Side-chain recognition between an antibody Fv and a DUF6894 protein

The target, a DUF6894 domain-containing protein from Hyphomicrobiales: MPRYYFNIDDGRRLLRDEDGTEFATEEAMRADASRLLPEIARDEIRGEGTRELSLAVRDEAGRDVFAARLAFTAEGPAPSDPSG

The starting binder, an antibody Fv: VH: EVQLQESGPSLVKPSQTLSLTCSVTGDSVADNGWSWIRKFPGNKLEYMGYILVAGAKNYHPSLKSRISITRDTSKNQYYLQLNSVTTEDTATYYCASYHGVVWGAGTTVTVSS VL: DIVLTQSPATLSVTPGDSVSLSCRASQSVDDRLHWYQQKSHESPRLLIKYASTLLSGIPSRFSGSGSGTDFTLSINSVETEDFGMYFCQQRDIELTTFGGGTKLEIK

Predicted starting complex, target first:
Amino acid sequence: MPRYYFNIDDGRRLLRDEDGTEFATEEAMRADASRLLPEIARDEIRGEGTRELSLAVRDEAGRDVFAARLAFTAEGPAPSDPSG
Amino acid sequence: EVQLQESGPSLVKPSQTLSLTCSVTGDSVADNGWSWIRKFPGNKLEYMGYILVAGAKNYHPSLKSRISITRDTSKNQYYLQLNSVTTEDTATYYCASYHGVVWGAGTTVTVSS
Amino acid sequence: DIVLTQSPATLSVTPGDSVSLSCRASQSVDDRLHWYQQKSHESPRLLIKYASTLLSGIPSRFSGSGSGTDFTLSINSVETEDFGMYFCQQRDIELTTFGGGTKLEIK
Repeated sequence: MPRYYFNIDDGRRLLRDEDGTEFATEEAMRADASRLLPEIARDEIRGEGTRELSLAVRDEAGRDVFAARLAFTAEGPAPSDPSG
Repeated sequence: EVQLQESGPSLVKPSQTLSLTCSVTGDSVADNGWSWIRKFPGNKLEYMGYILVAGAKNYHPSLKSRISITRDTSKNQYYLQLNSVTTEDTATYYCASYHGVVWGAGTTVTVSS
Repeated sequence: DIVLTQSPATLSVTPGDSVSLSCRASQSVDDRLHWYQQKSHESPRLLIKYASTLLSGIPSRFSGSGSGTDFTLSINSVETEDFGMYFCQQRDIELTTFGGGTKLEIK
């Protein structure tokens, strides 16, 4: 089965995936990959400003086969933490 | 309600491979990130690593050469494999969700001849 | 490589006292600092995420503060069920580490 490698940049750190994961098809890989950045970002929206997460997926030949970017902007006064 | 349960041997000999299973109920292994953490005698915690959706992984640098975290979405389980164990790997092992909200009860593994 | 230093190592108190536990990071972690409680024979329990956000179901006597390198967990009027270990954790996608812990024990 094709193996894909997921590199993730959260604006502070870069995760380089050296192990990779096998998928039956590129379509199956893209379906899972599209949920990765939202999973990381689940709690990231807090306070003000703009944040960006990026994903780059490579195949075993080192070719870029998929990329995604999740950007969000929090605006306005969010006075002290609204409980929860 | 999400529940996690560790299973595996309680005793492993030095130089062998420690293999643990985390069984997940109430959620799909494929839809979330999961981690392994261990607690040594003396109450020191070590974050061993995680596996995210799509299988993206990361490991503690000191374990990177001998650790593997994998999953089987059809069994709704994820796994820890730690090769070439020594007595210093004696610990209580926990599976947990990536964000740290849900934990298993832990399983104590002793590495001894 | 981020080192979290917790102090004091042990804190002996009487129920009803208010206490503060310290966690200091070797480099800035912004607000990415979390607090766990672990009682004897239990799994760790997440109390506070992102320095100051209390998890659902955690008593309001717990609070957290700080950013950058210096963080505090406060317990207002300690109850008998609060005795146990407290760990800070910094988390990002590349590196997750725990502090060495503070033992909160009855005086």

The site combined a hydrophobic patch on the target (strand residues Phe6, Ile8 and Leu15, helix residues Leu36 and Ile40) with charged neighbors, including Arg12, Arg13, Arg35, Glu39, Arg42, Asp43, Glu44, Arg46 and Arg51. Below, binder residues are labeled heavy or light and numbered sequentially along each chain; unlabeled residues are the target's. All structures and outcomes were model predictions, untested by experiment. Each trial modified the current lead, initially the starting binder.

The first trial set heavy Asn32Ser against the current lead, and predicted binding was a tie. The CDR-H1 asparagine had hydrogen-bonded to Arg42, whereas the shorter serine only grazed Glu39. That bond apparently contributed little.

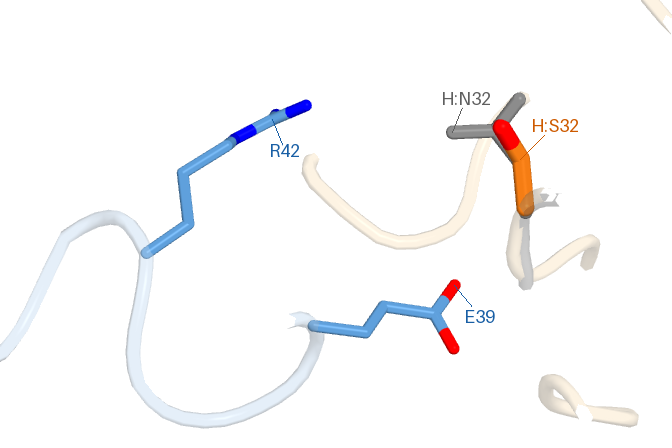
Heavy Asn32Ser with target Glu39 and Arg42, showing the old side chain in gray, the new in orange and the target in blue. Throughout, dashed lines are the polar contacts of just the one model drawn; a bond that most other predictions lack is treated as absent in the text.

For the binder carrying heavy His99Trp + light Tyr50Ser + light Ile93Trp, predicted association was strongly disfavored. In CDR-H3, tryptophan lacked the histidine's hydrogen bond to the Glu39 backbone. In CDR-L2, serine gave up the tyrosine's packing on Asp43 and Arg46 and its bond to Glu44. Light Trp93 in CDR-L3 reached more of the target, bonding to Asp10 and Glu44, but this evidently did not offset the combination's costs.

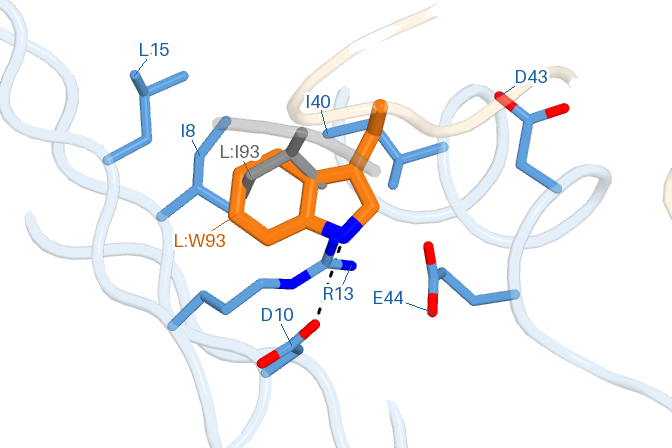
Light Ile93Trp with target Ile8, Asp10, Leu15, Ile40 and Glu44.

With heavy Ala30Ser + light Thr53Ile + light Leu95Pro, the modeled hold on the target loosened. Heavy position 30 in CDR-H1 lost its backbone hydrogen bond to Arg35, while light Ile53 gained packing on Arg46. Light position 95 made no lasting contact in either form, although proline could have reshaped CDR-L3, where light Asp92 stopped packing on Arg13.

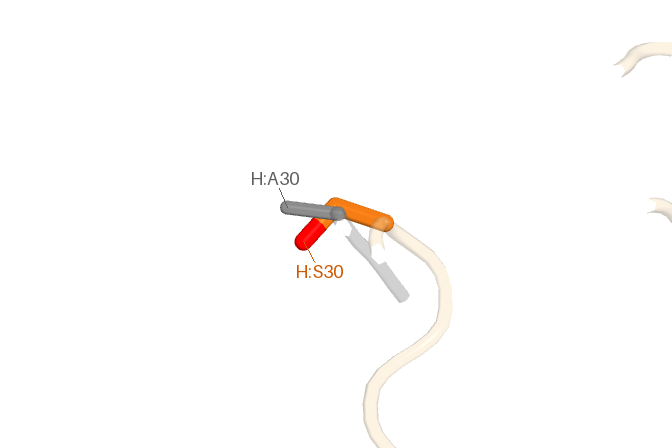
Heavy Ala30Ser, with no target residue near enough to be drawn.

In silico, heavy Gly55Ile + heavy Tyr59Phe + light Arg32Lys lowered affinity. In CDR-H2, isoleucine packed on Phe6, Phe23, Asp32 and Leu36, but the glycine's backbone bond to Thr21 disappeared and heavy Val53 lost Glu39, suggesting a displaced loop. Heavy Phe59 lost a marginal contact with Asp19. In CDR-L1, lysine paired with Asp10, replacing the arginine's salt bridge to Glu44.

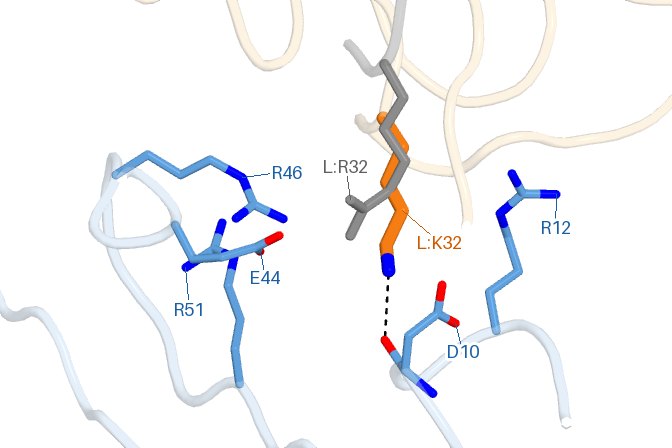
Light Arg32Lys with target Asp10, Arg12, Glu44, Arg46 and Arg51.

Heavy Ala54Phe + heavy Gly55Trp + heavy His99Tyr likely made a much looser binder. Heavy Ala54 had fitted against Phe6 and Asp32, but phenylalanine made no steady contact. Heavy Trp55 reached the hydrophobic patch, yet both positions lost their backbone bonds to Thr21. Since heavy Tyr99 kept the Glu39 backbone bond, crowding in CDR-H2 was a plausible cause.

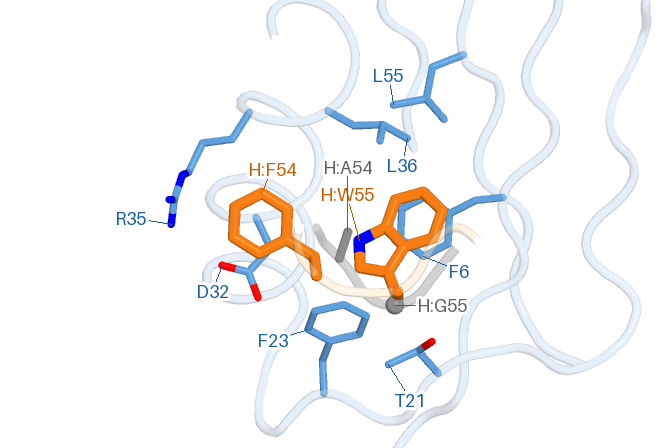
Heavy Gly55Trp + heavy Ala54Phe with target Phe6, Thr21, Phe23, Asp32 and Leu36.

Scoring heavy Val101Asp suggested better binding. The CDR-H3 valine had made no persistent contact, whereas aspartate formed a salt bridge with Arg42, which released heavy Asn32. A carboxylate probably suited this arginine better than a neutral amide, especially with light Lys49 now close by. The variant became the current lead.

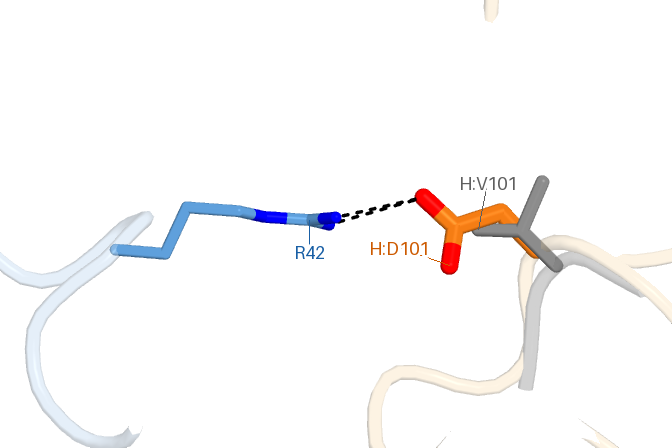
Heavy Val101Asp with target Arg42.

Heavy Tyr50Glu + heavy Val53His + heavy His99Tyr, set against the current lead, left the predicted advantage with the lead. Heavy position 50 only brushed Leu15 in either form. In CDR-H2, histidine added hydrogen bonds to Arg35 and Glu39, and heavy Tyr99 added bonds to the Ile40 and Arg42 backbones. However, the salt bridges from heavy Asp101 to Arg42 and light Asp30 to Arg12 broke, perhaps outweighing those gains.

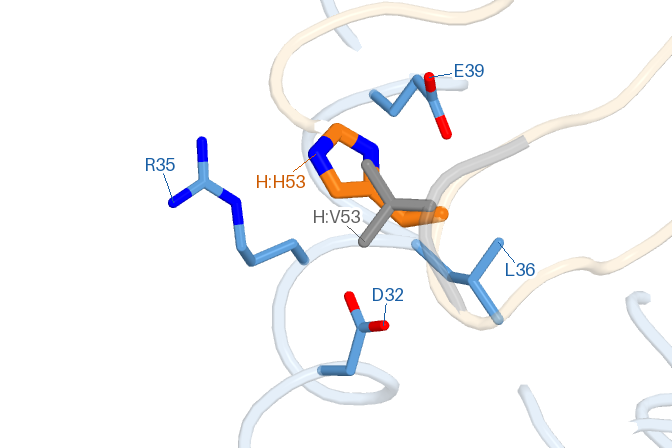
Heavy Val53His with target Asp32, Arg35, Leu36 and Glu39.

For the binder carrying heavy Val53Tyr alone, computed association was disfavored. Tyrosine kept the valine's contacts with Arg35 and Glu39, and added a hydrogen bond to Arg35 and packing on Leu36. The contacts did not explain the decline, although a compact residue may simply have fitted the helix better.

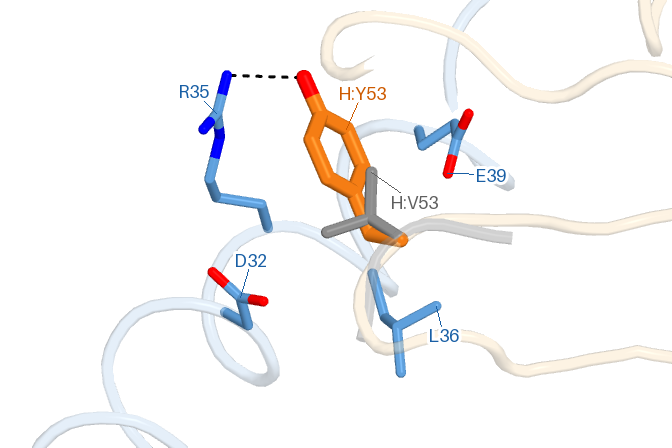
Heavy Val53Tyr with target Asp32, Arg35, Leu36 and Glu39.

With heavy Ala56Pro, the predicted hold tightened. Alanine had touched only Leu36, while proline also packed on Phe6 and Ile8. Heavy Lys57 gained a salt bridge to Asp19, and heavy Gly55 lost its bond to Thr21. The small nonpolar ring probably filled the patch better and may have stiffened CDR-H2. This mutation was carried forward.

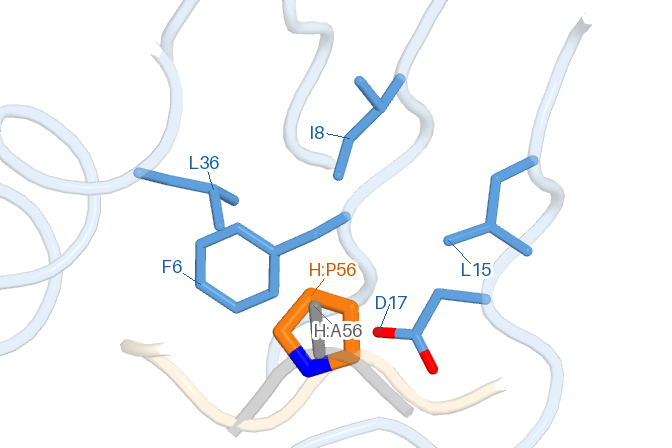
Heavy Ala56Pro with target Phe6, Ile8 and Leu36.

In silico, heavy Leu52Asn + light Asp92Asn + light Glu94Tyr sharply lowered affinity. The CDR-H2 leucine had packed on Leu36, Glu39 and Ile40, of which the polar asparagine retained only Leu36. Both CDR-L3 mutations removed salt bridges to Arg13, although light Tyr94 packed there and hydrogen-bonded to Asp10. Poorer nonpolar packing and lost charge pairing could each have contributed.

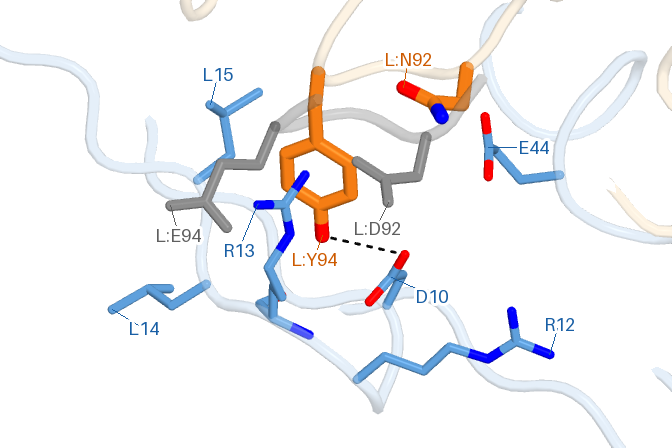
Light Glu94Tyr + light Asp92Asn with target Asp10, Arg13, Leu15 and Glu44.

Heavy Tyr98Trp + light Arg32Tyr + light Asp92Asn likely made a tighter binder. In CDR-H3, tryptophan reached Ile40, where tyrosine had made no steady contact. Light Arg32 had paired with Glu44 but sat near Arg12, Arg46 and Arg51. Tyrosine presumably relieved that repulsion while packing on Arg12 and hydrogen-bonding to Glu44 and Arg51. Light Asn92 lost its salt bridge to Arg13, but this time light Glu94 retained its own. No mutation could be credited individually, and all three entered the current lead.

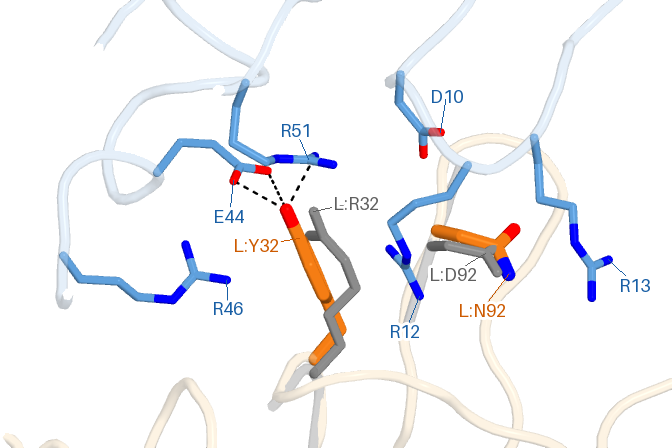
Light Arg32Tyr + light Asp92Asn with target Arg12, Arg13, Glu44 and Arg51.

Scoring heavy Pro56Leu + light Tyr32Trp + light Tyr50Asn suggested poorer binding. Leucine touched Ile8, Leu15, Asp17 and Leu36 but left Phe6. Tryptophan preserved the tyrosine's packing but, lacking its hydroxyl, lost the bond to Arg51. Light Asn50 traded packing on Asp43 for hydrogen bonds involving the backbone. Any of these exchanges might have been responsible.

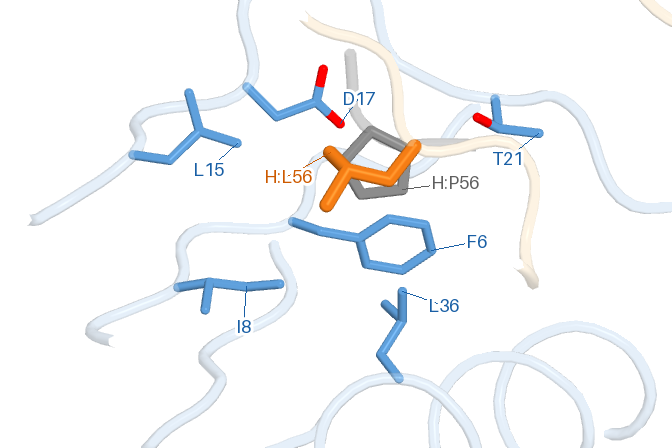
Heavy Pro56Leu with target Phe6, Ile8, Leu15, Asp17 and Leu36.

Light Gln90Asp against the current lead was a predicted tie, and the lead stayed. Aspartate formed a salt bridge with Arg12 from a previously unengaged CDR-L3 position. The cost of removing water from the charges may have canceled their attraction.

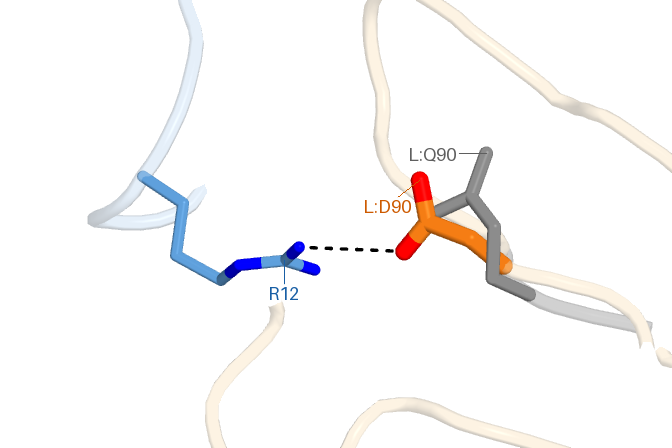
Light Gln90Asp with target Arg12.

For the binder carrying heavy Ala30Pro, modeled association was on par with the current lead. The backbone hydrogen bond to Arg35 survived, consistent with a contact made through the carbonyl, which proline retains.

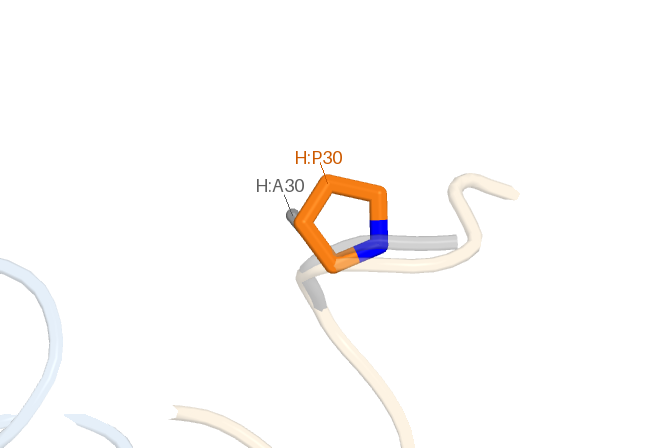
Heavy Ala30Pro, with no target residue within drawing range.

With heavy His99Ser, the computed hold loosened. Histidine had bonded to the Glu39 backbone and packed on Arg42, while serine scarcely reached Arg42. This isolated mutation suggested that the histidine's reach and ring surface mattered.

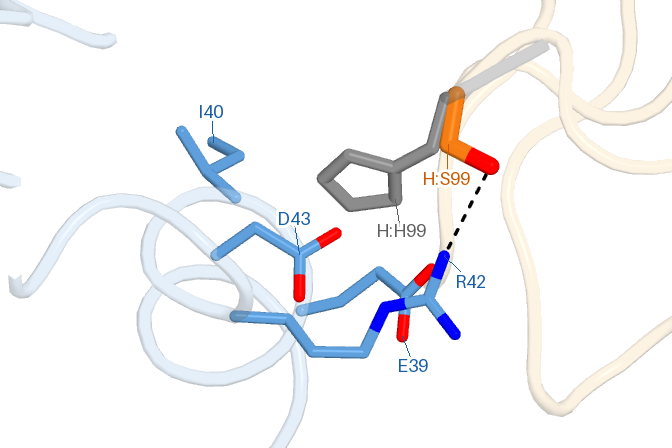
Heavy His99Ser with target Glu39 and Arg42.

In silico, heavy Gly33Ala left affinity essentially unaltered. A glancing CDR-H1 contact with Glu39 became a backbone hydrogen bond, without evident benefit, and the mutation was not kept.

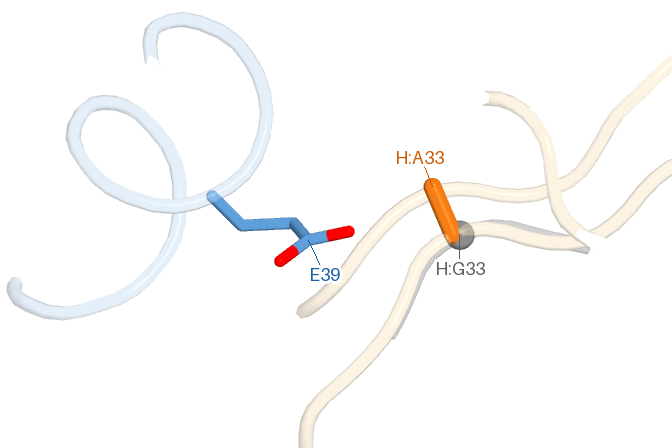
Heavy Gly33Ala with target Glu39.

The best design overall carried heavy Ala56Pro + heavy Tyr98Trp + heavy Val101Asp + light Arg32Tyr + light Asp92Asn. It was predicted to bind far better than the starting binder, with a confidently modeled interface.

Its sequence: VH: EVQLQESGPSLVKPSQTLSLTCSVTGDSVADNGWSWIRKFPGNKLEYMGYILVAGPKNYHPSLKSRISITRDTSKNQYYLQLNSVTTEDTATYYCASWHGDVWGAGTTVTVSS VL: DIVLTQSPATLSVTPGDSVSLSCRASQSVDDYLHWYQQKSHESPRLLIKYASTLLSGIPSRFSGSGSGTDFTLSINSVETEDFGMYFCQQRNIELTTFGGGTKLEIK

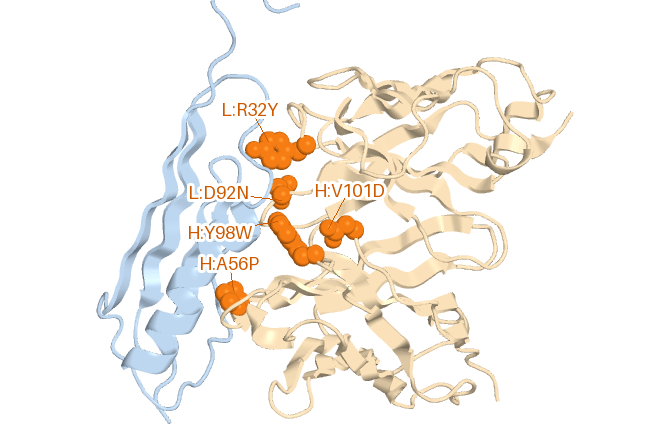
The final complex, with the target pale blue, the binder pale orange and side chains differing from the start as orange spheres.

The predictions favored compact nonpolar residues against the target's hydrophobic patch and helix: heavy Leu52, Val53, Ala54 and Pro56, with glycine at heavy 55 and light Ile93 alongside. Heavy Trp98, adopted within a combination, covered Ile40. Around Arg42, they favored an acid at heavy 101 and histidine at heavy 99. The best design also paired acids with Arg35 (heavy Asp31), Arg46 (light Asp31) and Arg13 (light Glu94), and placed neutral, hydrogen-bonding light Tyr32 among the arginines and light Tyr50 against Asp43 and Arg46.

The predictions argued against tyrosine at heavy 53 and serine at heavy 99. Less directly, they disfavored bulk at heavy 54 and 55, positive charge at light 32, and removing both acids facing Arg13. An added hydrogen bond or salt bridge did not by itself ensure better predicted binding.